Mutating a nanobody against the chaperone SecB

The surface this nanobody covers on SecB, a protein-export chaperone from Xenorhabdus, is a set of beta strands with a helix alongside. One strand offers its backbone for hydrogen bonding, while the helix presents both greasy and charged side chains.

Target sequence: MLLHLKSAQKKLQIVNVLIRDGYFSVNPEIKVTFMDKILSENKTKPQSYEAVTLAHELSTDDDENHAYVFDFDVSVRVVKIKESKDEDIDEKDVIYMINAQFEAFYTSKEKLTEEEIKAFSKNNVTYHAWPYWREFVQSACSRMGTQPLQIPMFKLK

Starting nanobody: EVQLVESGGGVVQPGGSLRLSCAASGFAVDNYLMSWVRQAPGKGPEWVSSIGGLEGRTLYADSVKGRFTISRDNSKNTLYLQMNSLRPEDTALYYCARDFAIKSGGKIVVIPDHSSQGTLVTVSS

Predicted starting complex, target first:
Amino acid sequence: MLLHLKSAQKKLQIVNVLIRDGYFSVNPEIKVTFMDKILSENKTKPQSYEAVTLAHELSTDDDENHAYVFDFDVSVRVVKIKESKDEDIDEKDVIYMINAQFEAFYTSKEKLTEEEIKAFSKNNVTYHAWPYWREFVQSACSRMGTQPLQIPMFKLK
Amino acid sequence: EVQLVESGGGVVQPGGSLRLSCAASGFAVDNYLMSWVRQAPGKGPEWVSSIGGLEGRTLYADSVKGRFTISRDNSKNTLYLQMNSLRPEDTALYYCARDFAIKSGGKIVVIPDHSSQGTLVTVSS
């Protein structure tokens, strides 16, 4: 695994990170102008998700140039924490959510093996795309007129 | 320790239905992309369906759209595949995976970091 990762890192050159799909929404029973009031009146927590789900090996005109696009799915939602008894997770407890799907585009002079692609997808793609996700979250919060949701830095281990 | 244990395979006539289950331990299924993969006799692995994200977004191979339904129950940490309108070409070893996939030339290859051993589904008259 570590040998495959180092090989992939030598081969892949990042070209860009672009958003394919992005949206955010507020619970339909909440008026957006009251979002900060609701956040202040309730205990809340974020729930998050991130995954590199698919690598696309793209056809090129030239057998000496190879292209790879990684799909990076990210989500965060802010949920109310109930004080007492009913602790079942209820979709009605969601105050707002932010979702994005990014494409991280790389080129390489050498074809990657499946093991190399998999190794690179575990952390490196997320690392490269994470700042774009943090910016999107900040932008979404601004549009909803609410305090920025702090997305921690992604640390490459 | 990460483990995936599947069940629910068997023999069924064309047009029949089966429900596969995959019980996970060592991780929460709602934190990962989870997939069903099948391998027909003499063929390579074929991606069938995936579910991921906080809201449980689903994806299906064209060959199973409208017939198969992937779902998960986070309280039981279990992944399901409901297979309806089964055809002889659905005959395969089915396994679940905590996954990553590669798409090349219109084909999708699932390369999981963990997978189950598989349960045989046979569709024959």

Numbering runs sequentially along each chain, with no antibody scheme, and every mutation is in the binder. At the start, the binder's third loop, CDR3, pairs with the target strand from Thr53 to Glu57 and leans on the helix from Glu114 to Ser121. Its second loop, CDR2, rests on the strands around target Tyr49. All structures here are computer models, and all effects on binding are predicted from them, not measured.

1. Problem: How does p.Glu55His + p.Arg57Leu affect affinity for SecB? Solution: There is no discernible effect on predicted affinity. In the starting CDR2, Glu55 lies against target Met97 and Arg57 only grazes target Asp21. Neither replacement can be placed reliably, so it is unclear whether both are harmless or one offsets the other. The starting sequence remains the working design.

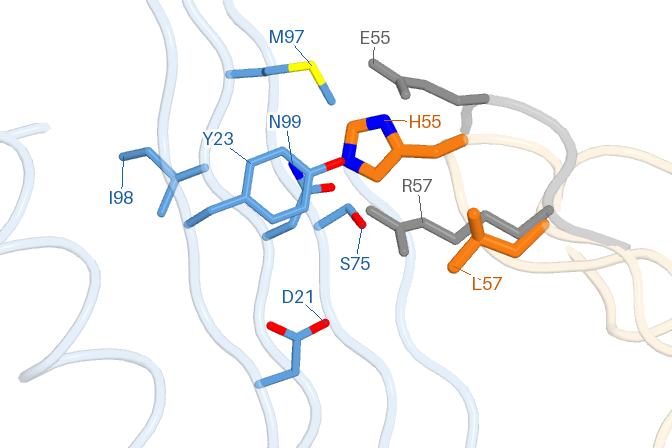
The p.Glu55His + p.Arg57Leu variant is laid onto the earlier pose, with old side chains gray, new ones orange, and target residues including Asp21, Tyr23 and Met97 blue. Each close-up shows one of several predicted models, with close polar atoms joined by dashes; a bond that most other predictions lack is treated as absent in the text.

2. Problem: Is p.Gly53Trp + p.Ser104His positive, negative or null for affinity? Solution: Negative, the prediction suggests. Binder Gly53 makes a backbone hydrogen bond to target Tyr49, and binder Ser104 hydrogen-bonds to target Glu57. Bulky rings could crowd either site, but the variant's geometry is uncertain and the two effects cannot be separated.

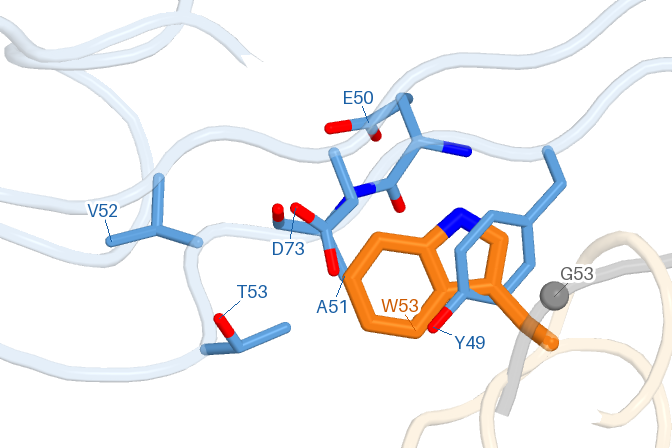
The p.Gly53Trp mutation is overlaid on the earlier pose near target Tyr49, Val52 and Asp73.

3. Problem: Is binding stronger or weaker with p.Lys103Arg + p.Pro112Tyr? Solution: Weaker, as modelled. Binder Lys103 pairs its backbone with target Ala55 and Glu57 and rests against Leu54 and His56, while binder Pro112 has a backbone hydrogen bond to target Lys118. Arginine keeps the charge, so altered shape or the loss of proline's stiffness may matter, though no dependable structure confirms this.

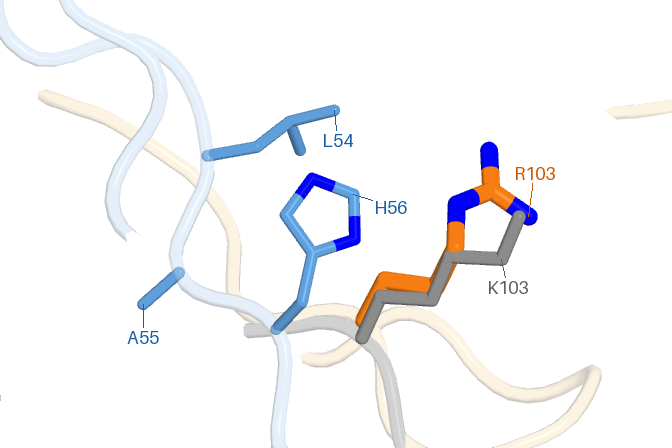
The p.Lys103Arg mutation appears beside target Leu54, Ala55 and His56.

4. Problem: What does p.Phe100Ile do to affinity? Solution: Computed affinity stays about level. In CDR3, Phe100 spans the target strand from Val52 to Ala55 and the helix residues Ile117, Lys118 and Ser121. Isoleucine keeps only the Val52 contact, which suggests that the ring's broad reach is worth less than it looks. The working design keeps phenylalanine.

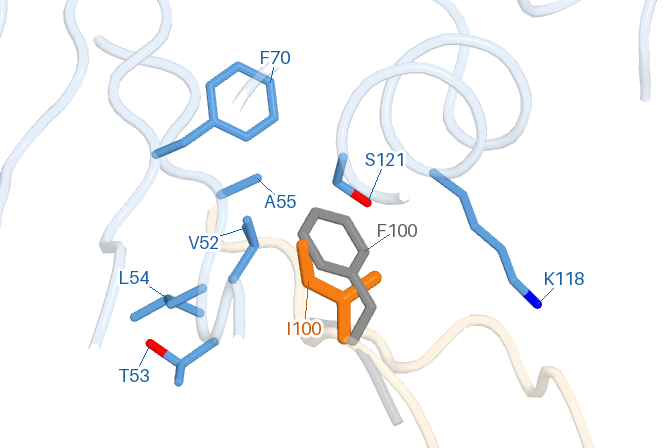
The p.Phe100Ile mutation is shown among target Val52, Ala55, Lys118 and Ser121.

5. Problem: Does p.Ile102Leu rate as positive, negative or null? Solution: Most likely null for predicted affinity. Binder Ile102 sits against Glu114 and Ile117 on the target helix. Leucine's contacts are unresolved, but its matching size and greasiness would fit an even trade. The mutation is not carried forward.

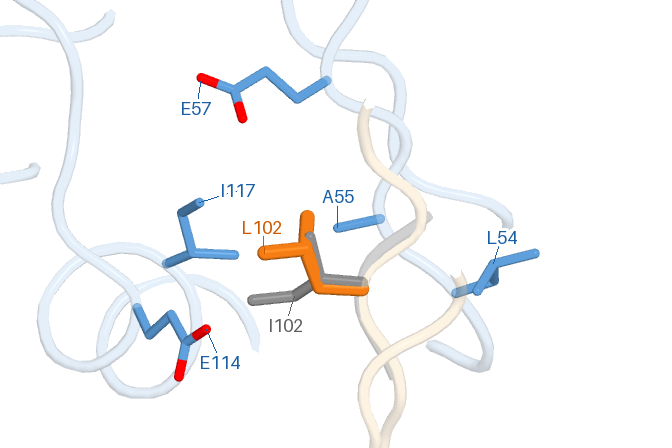
The p.Ile102Leu mutation is drawn with target Ala55, Glu57, Glu114 and Ile117.

6. Problem: Which word fits binding after p.Phe100Arg, stronger or weaker? Solution: Weaker, by prediction. The binder's phenylalanine touches nonpolar target residues including Val52, Leu54 and Ile117, whereas arginine has no trustworthy placement. Since isoleucine is tolerated here, the likelier cost is putting a charge in greasy surroundings, rather than losing the ring.

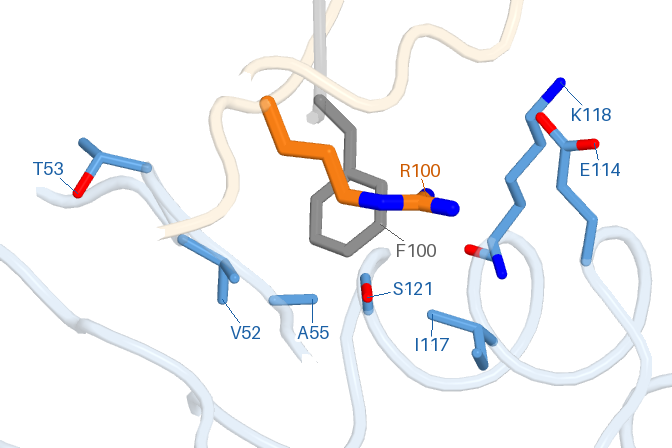
The p.Phe100Arg mutation appears with target Val52, Ile117, Lys118 and Ser121.

7. Problem: How does affinity respond to p.Gly53Arg? Solution: Predicted affinity decreases. The model cannot say whether the backbone hydrogen bond from binder position 53 to target Tyr49 survives. Both variants with a large residue here fare worse, so this part of CDR2 may need glycine's small size or flexibility.

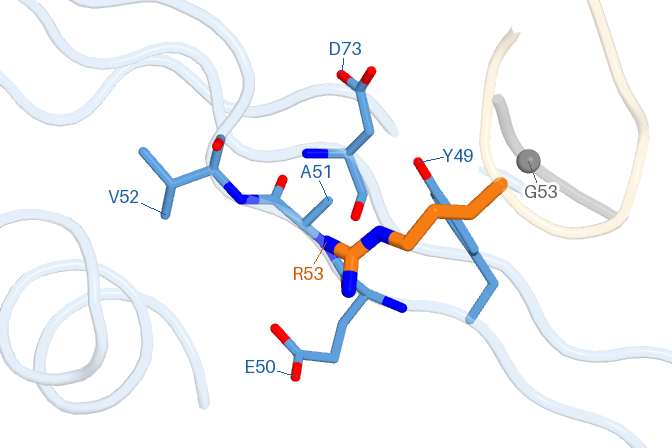
The p.Gly53Arg variant is superimposed on the earlier pose beside target Tyr49, Glu50 and Asp73.

8. Problem: Is p.Tyr32Ile + p.Leu54Glu positive, negative or null? Solution: Probably negative for modelled affinity. Binder Tyr32 merely brushes target Tyr49, but binder Leu54 nestles against two target stretches, Gln47 to Tyr49 and Ser75 to Arg77. Partly burying a glutamate there could be costly, although the new contacts are unknown and neither mutation is tested alone.

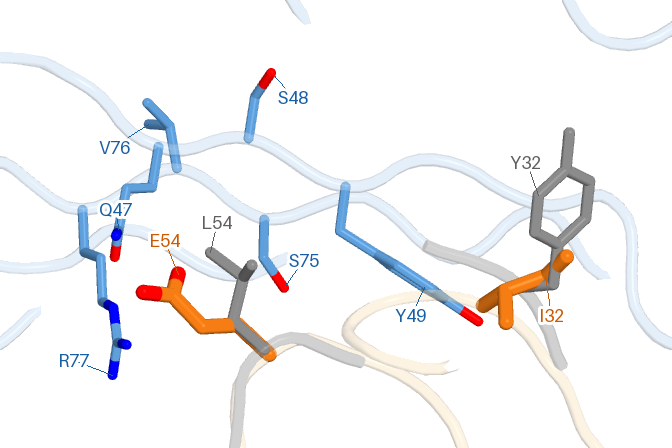
The p.Tyr32Ile + p.Leu54Glu variant is laid onto the earlier pose near target Tyr49, Val76 and Arg77.

9. Problem: Does p.Arg57Gln make binding stronger or weaker? Solution: Weaker binding is expected. Binder Arg57 has only a glancing contact with target Asp21, and glutamine's position is uncertain. Lost charge attraction is a tempting explanation, yet the earlier variant with leucine here holds level. The contacts do not explain this result.

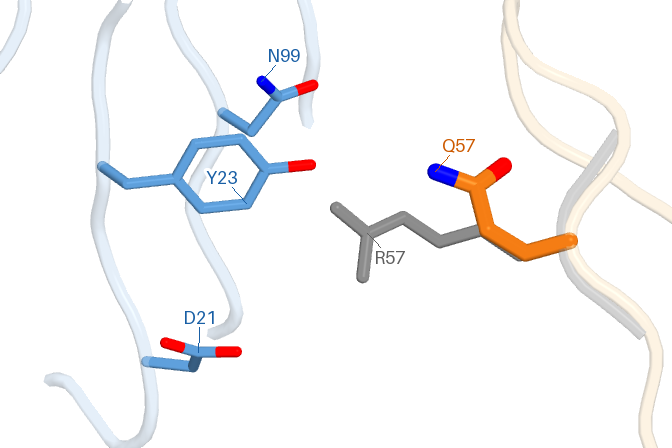
The p.Arg57Gln mutation is shown with target Asp21, Tyr23 and Asn99.

10. Problem: What is the effect of p.Asn31Tyr on affinity? Solution: Computed affinity falls. Asn31, in the binder's first loop, lightly touches target Tyr49. A second tyrosine could in principle stack against that ring, but the model settles on no clear arrangement, leaving the cause of the decline open.

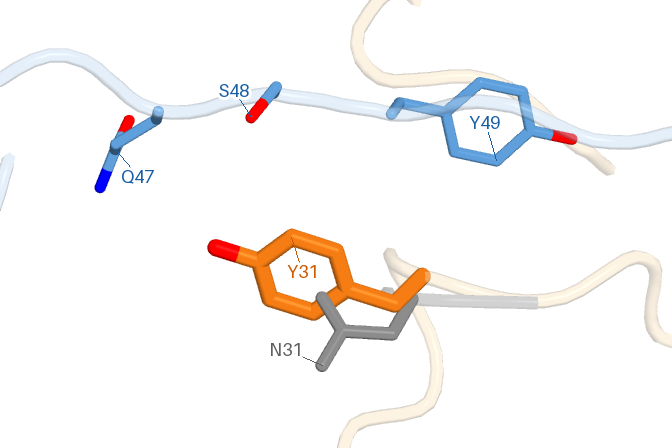
The p.Asn31Tyr mutation appears near target Gln47, Ser48 and Tyr49.

11. Problem: Should p.Val109Tyr + p.Asp113Met be rated positive, negative or null? Solution: Negative for predicted affinity, most likely. Both binder residues lie at the fringe of the interface, Val109 just reaching target Glu114 and Asp113 just reaching target Lys118. Removing an acid near that lysine might hurt, but with neither replacement firmly located, this is conjecture.

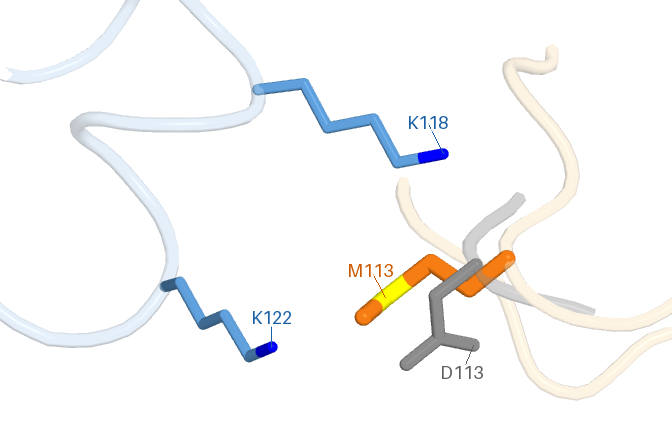
The p.Asp113Met mutation is drawn beside target Lys118 and Lys122.

12. Problem: Is the p.Phe100Met + p.Ile111Leu variant's binding stronger or weaker? Solution: Stronger, as predicted. Binder Met100 touches target Ala55 and Ser121, a smaller footprint than phenylalanine's that still links strand and helix. Binder Leu111 keeps isoleucine's contacts with target Glu114 and Lys118 and adds a backbone hydrogen bond to Lys118. The loop may settle more comfortably, though neither mutation can claim the credit alone. Both enter the working design.

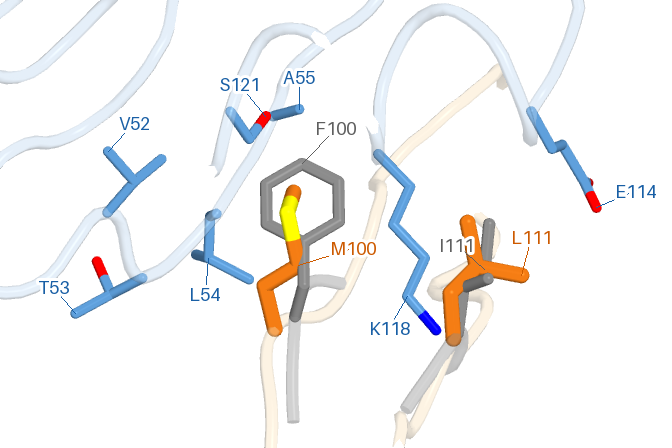
The p.Phe100Met + p.Ile111Leu mutations are shown with target Ala55, Glu114, Lys118 and Ser121.

13. Problem: How does p.Ala101Leu affect affinity? Solution: Predicted affinity increases greatly. Binder Ala101 forms backbone-to-backbone hydrogen bonds with target Thr53 and Ala55. Leucine preserves them and also lies against target Leu54. Neighboring side chains across paired strands often stabilize each other, and this hydrophobic contact plausibly reinforces the pairing. The working design takes on the mutation.

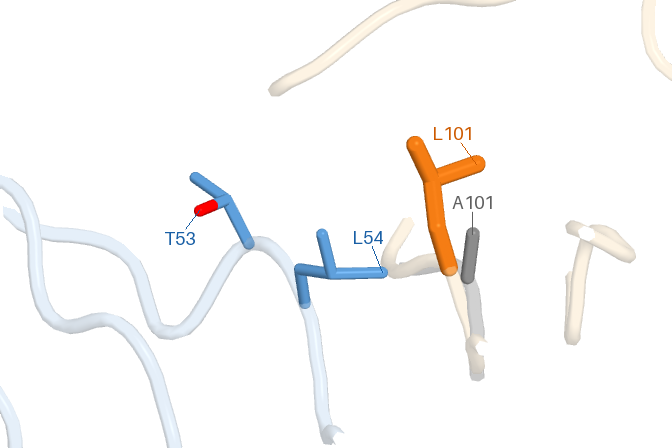
The p.Ala101Leu mutation appears alongside target Thr53 and Leu54.

14. Problem: Is p.Arg57Ala + p.Asp113Tyr positive, negative or null for affinity? Solution: Strongly negative, by computation. In the current working design, binder Arg57 forms a salt bridge with target Asp73, while binder Asp113 skims target Lys118. The variant cannot be positioned with confidence, but alanine cannot make that bridge and tyrosine removes a charge near the lysine. Either could contribute, and neither is kept.

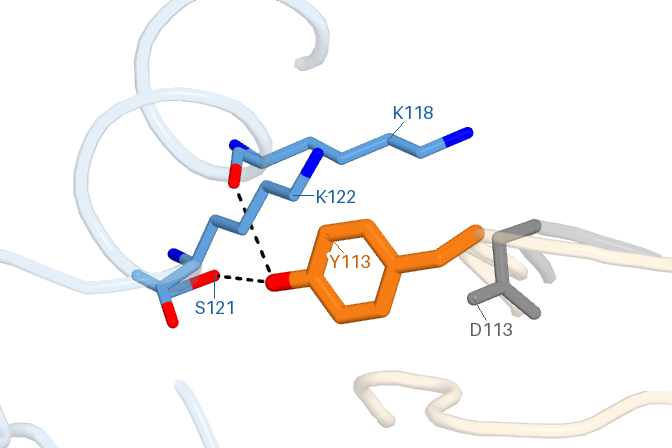
The p.Asp113Tyr mutation is drawn with target Lys118, Ser121 and Lys122.

15. Problem: Stronger or weaker: what does p.Ile102Phe do to binding? Solution: Modelled binding is much stronger. Phenylalanine retains isoleucine's contacts with Glu114 and Ile117 on the target helix and also reaches Ala55 and Glu57 on the strand. Because leucine makes no clear difference here, the benefit probably comes from a larger, flatter side chain spanning both surfaces. It joins the working design.

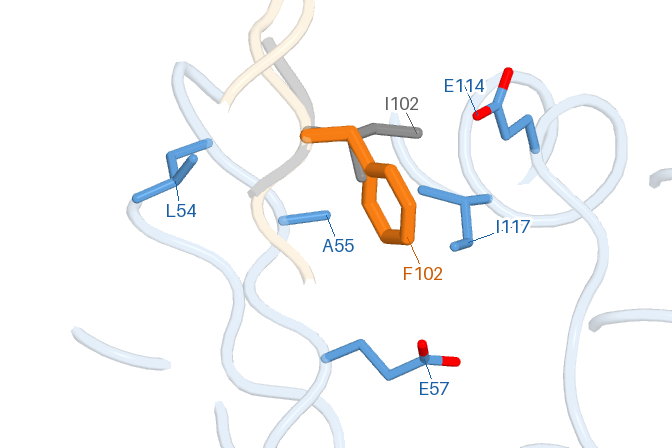
The p.Ile102Phe mutation is shown among target Ala55, Glu57, Glu114 and Ile117.

16. Problem: What happens to affinity with p.Asp30Ser + p.Asp99Glu? Solution: Predicted affinity drops sharply. Before and after, binder position 30 hardly meets target Tyr49, and position 99 hardly meets target Lys118. Elsewhere, binder Met100 gains contact with target Leu54, while binder Ser104 stops packing against target Glu57. This hints at a shift in CDR3, but the contacts do not account for so large a loss.

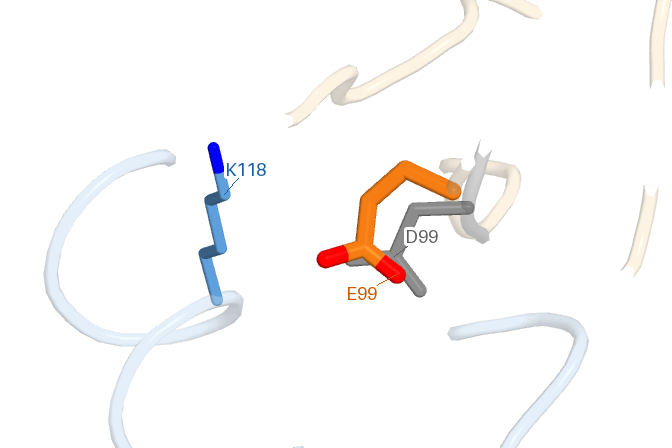
The p.Asp99Glu mutation appears near target Lys118.

17. Problem: Does p.Glu55Asn count as positive, negative or null? Solution: Null for computed affinity, most likely. Binder Glu55 now hydrogen-bonds to target Tyr23 and rests on Met97. The shorter, neutral asparagine keeps the bond and gives up the methionine contact, suggesting that neither that contact nor the charge is essential. The working design retains glutamate.

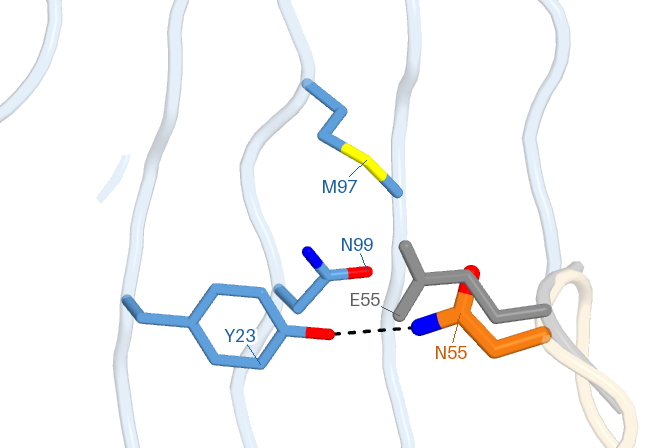
The p.Glu55Asn mutation is drawn with target Tyr23, Met97 and Asn99.

18. Problem: Is binding stronger or weaker after p.Asp99Pro? Solution: Far weaker, according to the prediction. Binder Asp99 only grazes target Lys118, and proline makes no consistent target contact. Farther along CDR3, Met100 loses its packing against target Thr53, as does Ser104 against target Glu57. Both variants that replace Asp99 disturb the Ser104 contact, so the aspartate may help hold the loop in shape.

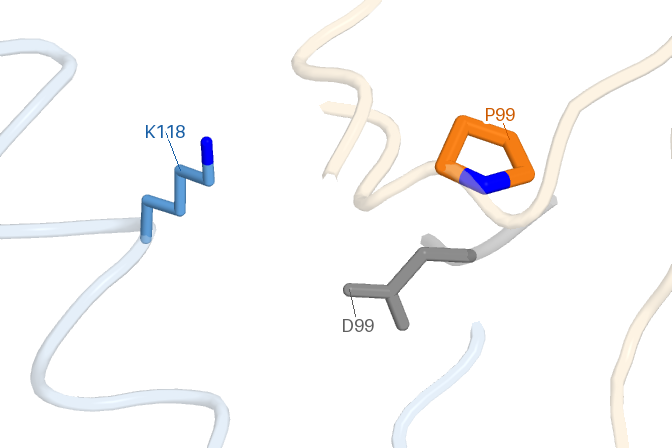
The p.Asp99Pro mutation is shown beside target Lys118.

The best design overall carries p.Phe100Met + p.Ala101Leu + p.Ile102Phe + p.Ile111Leu. Its interface is modelled with confidence, and its predicted binding is far better than that of the start.

Final nanobody: EVQLVESGGGVVQPGGSLRLSCAASGFAVDNYLMSWVRQAPGKGPEWVSSIGGLEGRTLYADSVKGRFTISRDNSKNTLYLQMNSLRPEDTALYYCARDMLFKSGGKIVVLPDHSSQGTLVTVSS

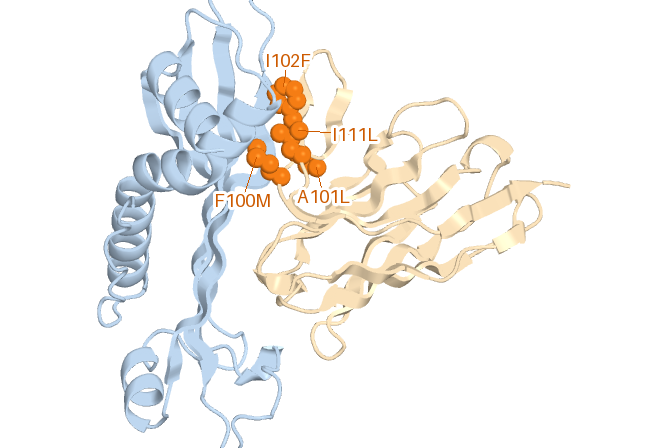
The whole final complex shows the target in pale blue and the binder in pale orange, with side chains that differ from the start as orange spheres.

What does SecB want from a binder? The predictions favor a CDR3 whose backbone, at positions 101 and 103, pairs with target Thr53, Ala55 and Glu57, with hydrophobic side chains around that pairing. They favor leucine at binder position 101 to meet target Leu54, and phenylalanine at 102 to bridge strand and helix. Binder position 100 accepts several nonpolar shapes, and methionine there does well together with leucine at 111. Hydrogen bonds from binder Ser104 to target Glu57 and from the binder Pro112 backbone to target Lys118 complete this patch.

Across the strands, the best model keeps binder Leu33 against target Thr53, binder Gly53 bonded to target Tyr49, and the hydrophobic binder Leu54 against target Tyr49 and Val76. Binder position 55 can reach target Tyr23 with either glutamate or asparagine. Binder Arg57 seems worth retaining, although its partner varies between models and is target Gln101 in the final one.

The predictions argue against arginine at binder position 100, bulk at 53, tyrosine at 31 and replacing Asp99. More tentatively, since the evidence comes from paired mutations, they also disfavor an acid at binder position 54 and the loss of Asp113. Even a residue that scarcely touches the target can be costly to change.